The target was a bacterial DNA-binding protein of the MmcQ/YjbR family.

Target sequence: MRTRKEVIEFCMSLKQVYEDYPFHDSNWTLMRHEMNKKTFAFIFERNGHIWVNIKCDPEWILVWRETYDSVVPAFHMNKKYWNSIILDGSVPDEDIKRMIGESYDLIQAGIRRQK

Starting nanobody, numbered sequentially along the chain: QVQLAESGGGLVQAGGSLRLSCAASGRISDFILIGWFRQAPGKERDFVAGIRLSPDRTYYADSVKGRFTITRDNYKNTLYLQMDSLKPEDTAVYYCKGLRYNLSTGRYENVWGQGTLVTVSS

Predicted starting complex, target first:
């Protein structure tokens, strides 16, 4: 997983998700929950790679950063709760999906209560 | 539900050793992340050591590197923390924590134990 399109497609496979472009700078794609309008993934190009900002449990946040050189304190976000994933091929797709999925769960309120 | 249970805490002299155990009611290999945290009186809970599973990679807080070793036993479904060269500042309640994906709920969940007290006397 390396492209904006691949990340959007994965985010859209999660239920009740929409993509949004609230900034006039079209470099930022926001993946949001339909129910509460909150953003769980910020997708942008920086330094020749796609970056994804995701929310993370603050108790696990350092473990993710220590696991991958390309998981860093989030660009433009509160670094206590957010990581950036640099999509340079060094982070396996499985872990990119896990970090996005965790962010989706942390941000949403009640979207999976029916399961 | 998967449960975690810590044991092996106690009173030890500075410079001594203890081994903590964290028994899982399910498979340890089902966790994405599993590790040890500690909380001293009046302080926030801090990361101690952890394993990112499959493939296993271990991580340590700077304050415990070279003194503590995290391991797991897949046969016994148990996580261990070997604590050597203990210092009074290691005194805390130690908690086992794991991150897993719950297929029944479709959600990521953290599982905690109840904690085990380690006291290091000077």
């Amino acid at each position: 997983m390396r492209t904006r399109k691949e990340v959007i497609e994965f985010c859209m496979s999660l239920k009740q998700v929409y993509e949004d472009y609230p900034f006039h700078d079209s470099n930022w794609t926001l993946m949001r929950h339909e129910m509460n309008k909150k953003t769980f993934a910020f997708i942008f190009e920086r330094n020749g790679h796609i970056w994804v900002n995701i929310k993370c449990d603050p108790e696990w946040i350092l473990v993710w950063r220590e696991t991958y050189d390309s998981v860093v304190p989030a660009f433009h976000m509160n670094k206590k709760y957010w990581n950036s994933i640099i999509l340079d091929g060094s982070v396996p797709d499985e872990d990119i999906k896990r970090m996005i999925g965790e962010s989706y769960d942390l941000i949403q309120a009640g979207i999976r209560r029916q399961k | 539900q998967v449960q975690l249970a810590e044991s092996g805490g106690g009173l030890v002299q500075a410079g001594g050793s203890l081994r903590l155990s964290c028994a899982a009611s399910g498979r340890i290999s089902d966790f994405i992340l599993i590790g040890w945290f500690r909380q001293a009186p009046g302080k926030e809970r801090d990361f101690v050591a952890g394993i990112r599973l499959s493939p296993d990679r271990t991580y340590y807080a700077d304050s415990v590197k070279g003194r503590f070793t995290i391991t797991r036993d897949n046969y016994k479904n148990t996580l261990y923390l070997q604590m050597d060269s203990l210092k009074p500042e290691d005194t805390a309640v130690y908690y086992c924590k794991g991150l897993r994906y719950n297929l029944s709920t479709g959600r990521y969940e953290n599982v905690w134990g109840q904690g085990t007290l380690v006291t290091v006397s000077s």

All structures and binding effects were computed rather than measured, and may be mistaken.

## Variant 1

Mutating Y to S at position 101 and Y to F at position 108, both in CDR3, put the nanobody far behind in the prediction. Position 101 made no stable target contact in either form, and F108 kept the tyrosine's contacts with target R98, G101, E102 and D105. Binder R57 lost its hydrogen bond to the target's T67 backbone, but this hardly explained so large a drop.

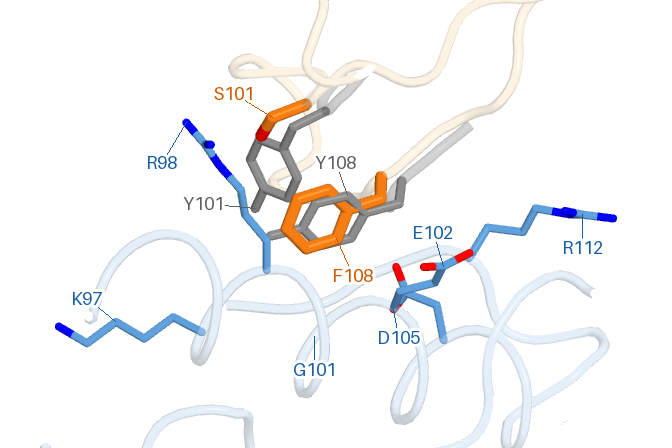
Y to F at position 108 and Y to S at position 101 near target R98, G101, E102 and D105, with old side chains gray, new ones orange and target residues blue. These views use one predicted model apiece and draw its polar contacts as dashes; some don't hold up in repeat predictions, and the text doesn't count them.

## Variant 2

R to K at position 107, in CDR3, was predicted to be neutral. Lysine preserved the positive charge and the packing against target D105, adding a hydrogen bond to Q108 without evident benefit. The parent was retained.

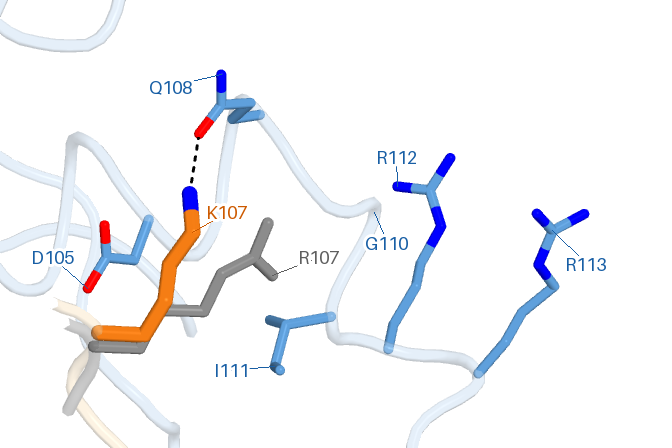
R to K at position 107, beside target D105 and Q108.

## Variant 3

L to Q at position 33 (CDR1), with N to D at position 110 (CDR3), ranked far worse. In the parent, L33 lay against target W60 and W64, while N110 hydrogen-bonded to D57 and W60. The variant could not be docked reliably. A polar group against the tryptophans or a negative charge beside D57 could each have been responsible.

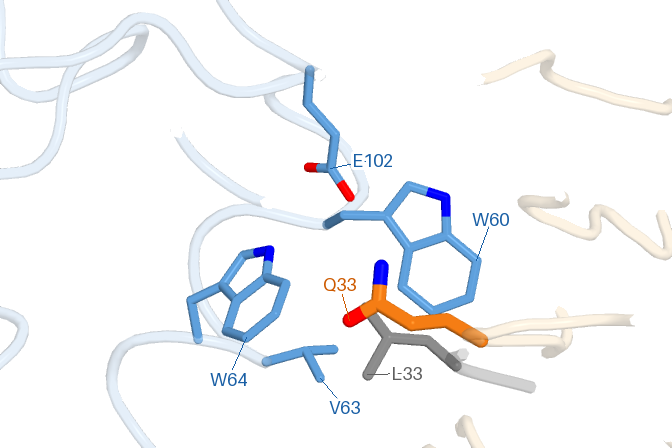
L to Q at position 33, near target W60 and W64.

## Variant 4

N to Q at position 110 scored below the parent. The longer amide kept the hydrogen bonds to target D57 and W60 and also reached E102, but binder L99 lost contact with W60. The extra length may have disturbed neighbouring hydrophobic packing.

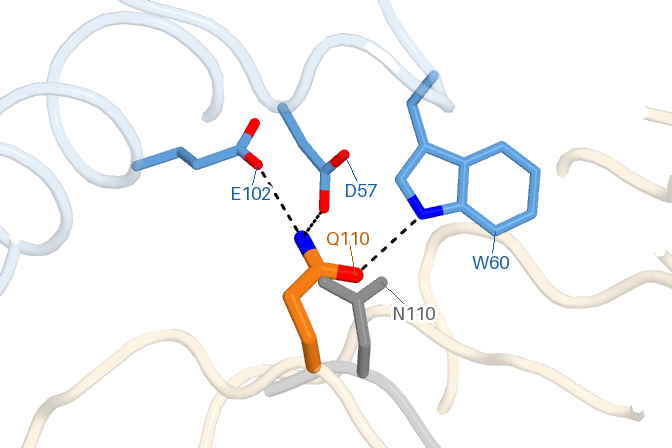
N to Q at position 110, with target D57, W60 and E102.

## Variant 5

Combining L to I at position 99 with R to F at position 107, both in CDR3, was predicted to be strongly deleterious. L99 had rested on target W60 and R107 on D105; the variant's placement was uncertain. Branching near the backbone at 99 and loss of charge at 107 were inseparable possible causes.

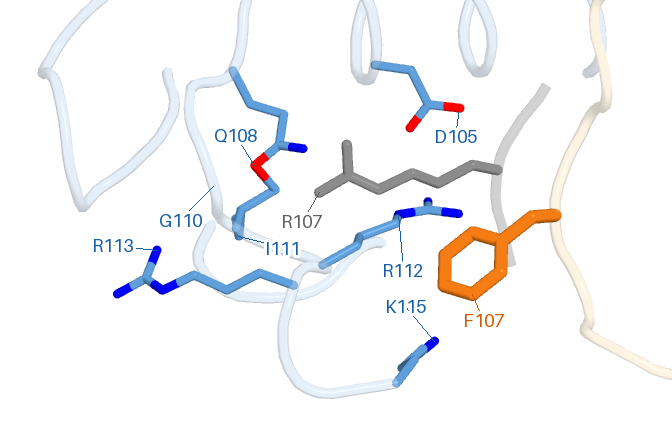
R to F at position 107 near target D105 and Q108, with the variant superimposed on the parent's pose.

## Variant 6

L to F at position 99 came out ahead in the prediction. Phenylalanine maintained the contact with target W60 and extended to E102, plausibly because its broad ring covered more of the surface around the tryptophan. This variant became the parent.

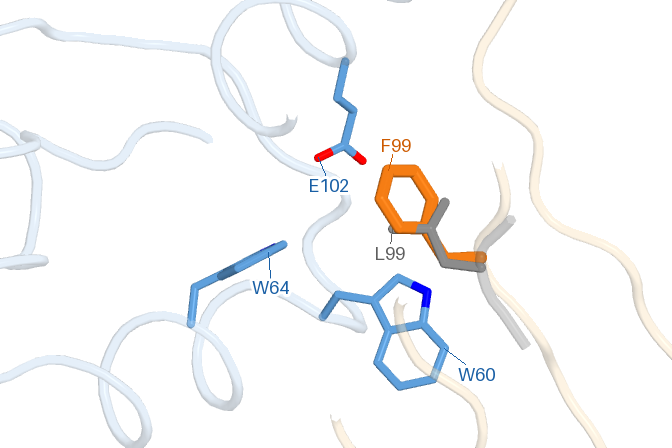
L to F at position 99, with target W60, W64 and E102.

## Variant 7

R to F at position 52 (CDR2), together with R to K at position 107, ranked better, and both mutations were carried forward. R52 had formed a salt bridge with target D95 but lay close to the likewise positive R98. F52 instead packed against W64 and T67, while position 107 kept its contacts with D105 and Q108. Since K107 alone had been neutral in an earlier parent, the gain probably arose at 52, where nonpolar packing replaced mixed electrostatics.

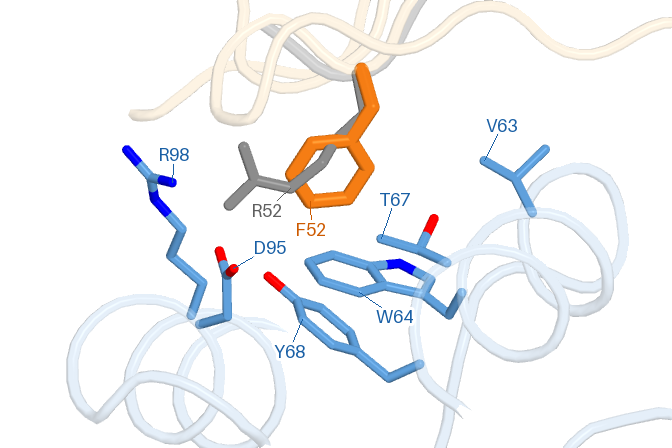
R to F at position 52, among target W64, T67, Y68, D95 and R98.

## Variant 8

P to V at position 55, in CDR2, scored above the parent and was adopted. Proline had only grazed target Y68, and valine brushed T67 and Y68. Such marginal contacts explained little; removing proline's backbone constraint may have let the loop settle more favorably.

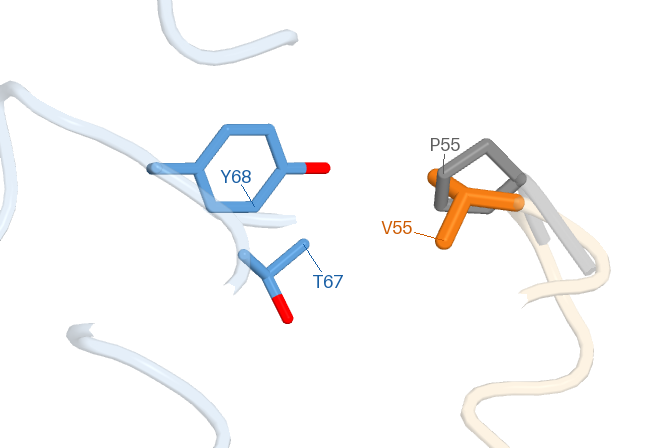
P to V at position 55, near target T67 and Y68.

## Variant 9

With Y to S at position 108, the design fell behind in the prediction. Serine kept the backbone hydrogen bond to target D105 and made further contact there, but gave up the ring's packing on R98, G101 and E102. Binder K107 also lost its contacts. Binder Y101 now met target R98 and G101, and binder L103 met E94, apparently without compensating.

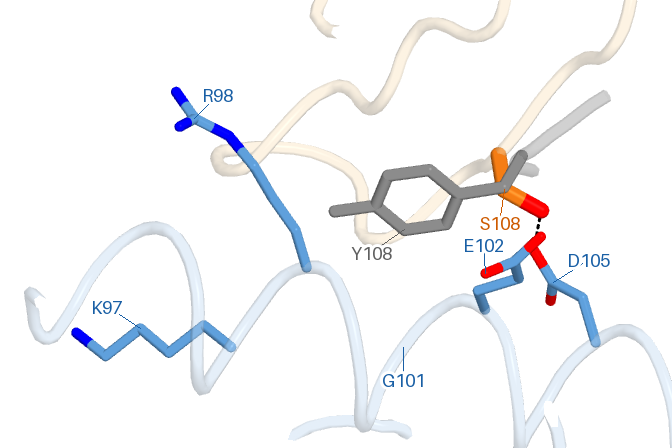
Y to S at position 108, with target R98, G101, E102 and D105.

## Variant 10

L to H at position 33 ranked far worse, and no dependable binding mode emerged. Leucine had packed against target W60 and W64. Like the glutamine tried earlier, histidine is polar, suggesting that this site needed a hydrophobic side chain.

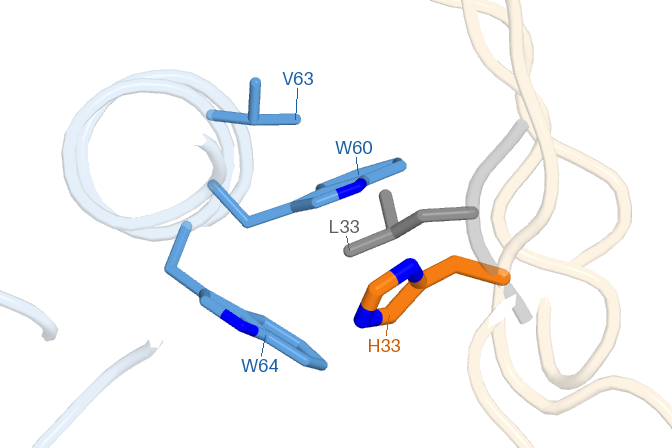
L to H at position 33, near target W60, V63 and W64.

## Variant 11

F to Y at position 52 and S to L at position 54, both in CDR2, were together predicted to be deleterious. In this parent, F52 contacted target W64, T67, Y68 and D95; tyrosine kept T67 and hydrogen-bonded to D95, but left W64 and Y68. Leucine replaced serine's hydrogen bond to R98 with glancing contacts. Either loss could have mattered.

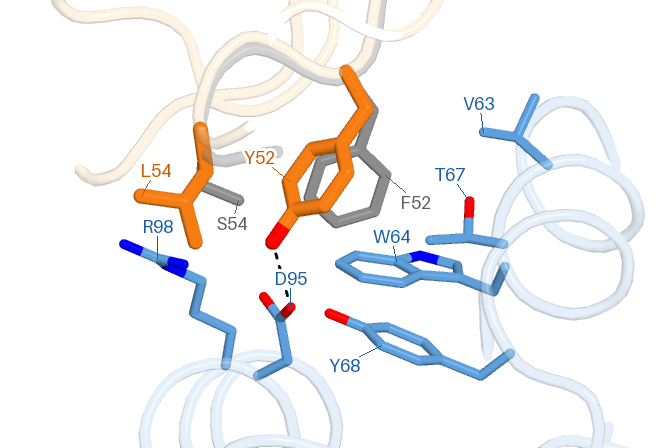
F to Y at position 52 and S to L at position 54, near target W64, T67, D95 and R98.

## Variant 12

Y to T at position 59 (CDR2), paired with F to M at position 99, scored below the parent. Threonine still touched target V63 and E66 and gained L62, but lost the packing and hydrogen bond with T67. Methionine retained W60 but not E102. New contacts from binder R57 to the target's E66 backbone, and from binder W112 to E59, apparently did not offset removing both rings.

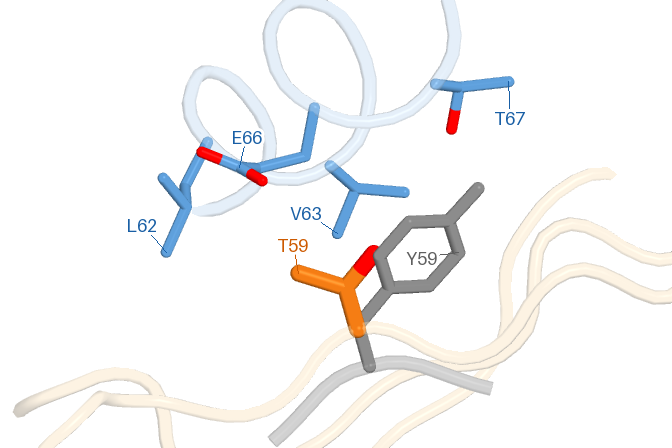
Y to T at position 59, with target L62, V63, E66 and T67.

## Variant 13

S to L at position 29, in CDR1, ranked level with the parent, which was kept. Neither residue engaged the target consistently. Binder R57 lost its hydrogen bond to the target's T67 backbone, suggesting that this bond contributed little.

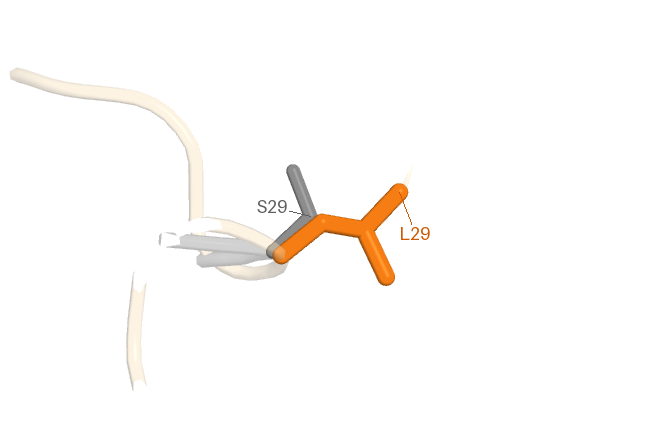
S to L at position 29, with no target residue close enough to be drawn.

## Variant 14

S to A at position 54, with F to I at position 99, came out far behind in the prediction. The modelled complex was too uncertain to assign contacts. Alanine lacked the hydroxyl that had bonded to target R98, and isoleucine lacked the ring that had covered W60 and E102. Both variants containing I99 had fared poorly, but neither isolated it.

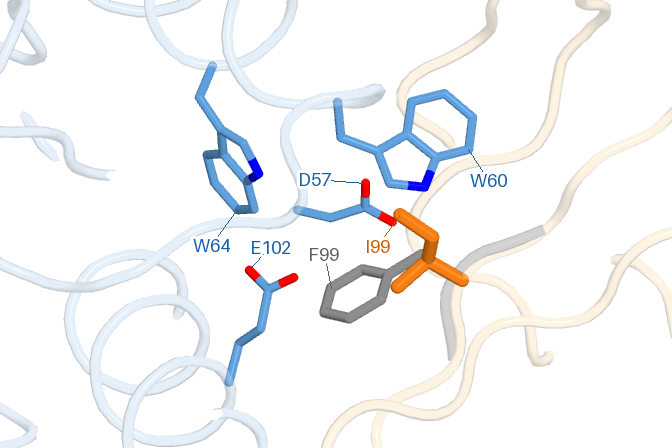
F to I at position 99 near target W60 and E102, with the variant overlaid on the parent's pose.

## Variant 15

Reverting F to L at position 99 ranked worse. Leucine here touched both target W60 and E102, as phenylalanine had. The ring's advantage therefore probably lay in its area or aromatic character, rather than simply in reaching E102.

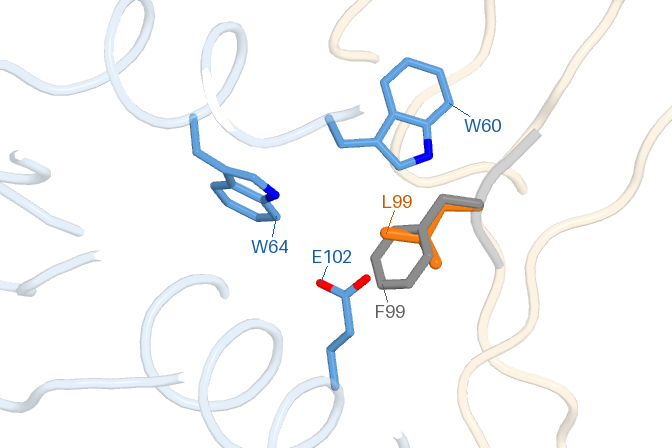
F to L at position 99, with target W60, W64 and E102.

## Variant 16

Y to K at position 108 scored far below the parent and left the nanobody's position unresolved. Tyrosine had lain across target R98, G101 and E102. A flexible lysine probably could not reproduce that flat contact, and its charge may have been repelled by R98.

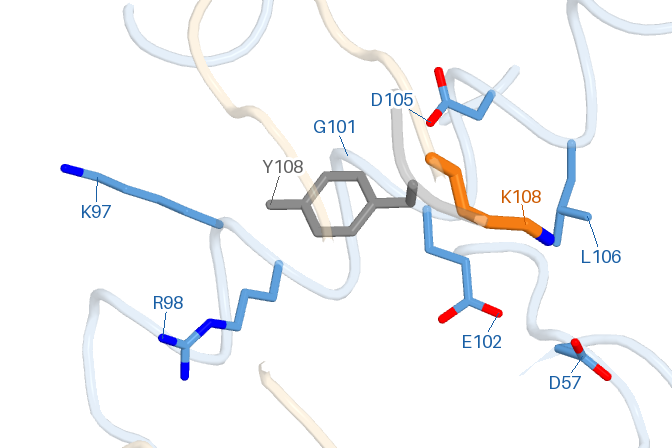
Y to K at position 108, near target R98, G101, E102 and D105.

## Variant 17

K to L at position 97, in CDR3, was predicted to be deleterious. Leucine packed on target E59 and W60 but could not form lysine's salt bridges with D57 and E59. Binder R45 also lost its salt bridge to E59, although binder W112 gained contact there. This acidic patch appeared to need a positive partner.

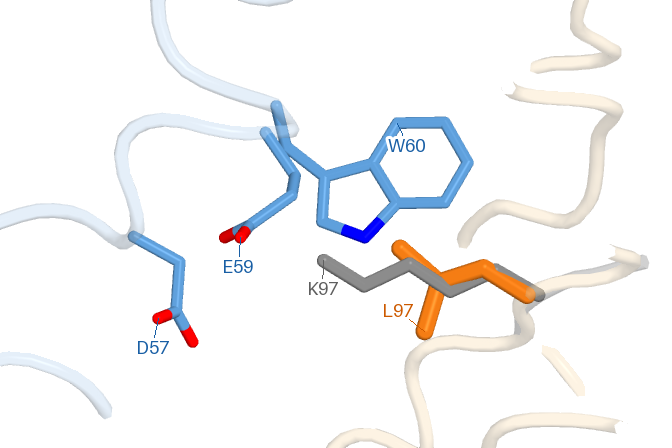
K to L at position 97 of the binder, with target D57, E59 and W60.

## The final design

Variant 8 was the best overall, ranking far better than the start with a confidently predicted interface. It carried R to F at position 52, P to V at 55, L to F at 99 and R to K at 107.

Final sequence: QVQLAESGGGLVQAGGSLRLSCAASGRISDFILIGWFRQAPGKERDFVAGIFLSVDRTYYADSVKGRFTITRDNYKNTLYLQMDSLKPEDTAVYYCKGFRYNLSTGKYENVWGQGTLVTVSS

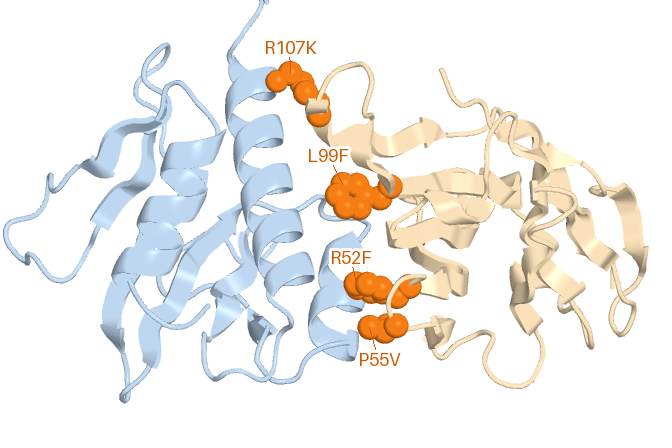
The final complex, with the target pale blue, the binder pale orange and side chains differing from the start as orange spheres.

The predictions favored hydrophobic cover for target W60 and W64, supplied by binder L33, F52 and F99, and tyrosine at binder position 108 across target R98, G101 and E102. At the target's acidic D57 and E59, they favored a positive K97 on the binder, with the short amide of N110 bonding to D57 and W60. Position 107 accepted arginine or lysine, and valine was preferred to proline at 55. The hydrogen bonds of binder S54 and Y59 seemed worth preserving, though neither was tested alone.

The predictions disfavored polar residues at binder position 33, loss of the rings at 99 or 108, a longer amide at 110 and removal of the charge at 97.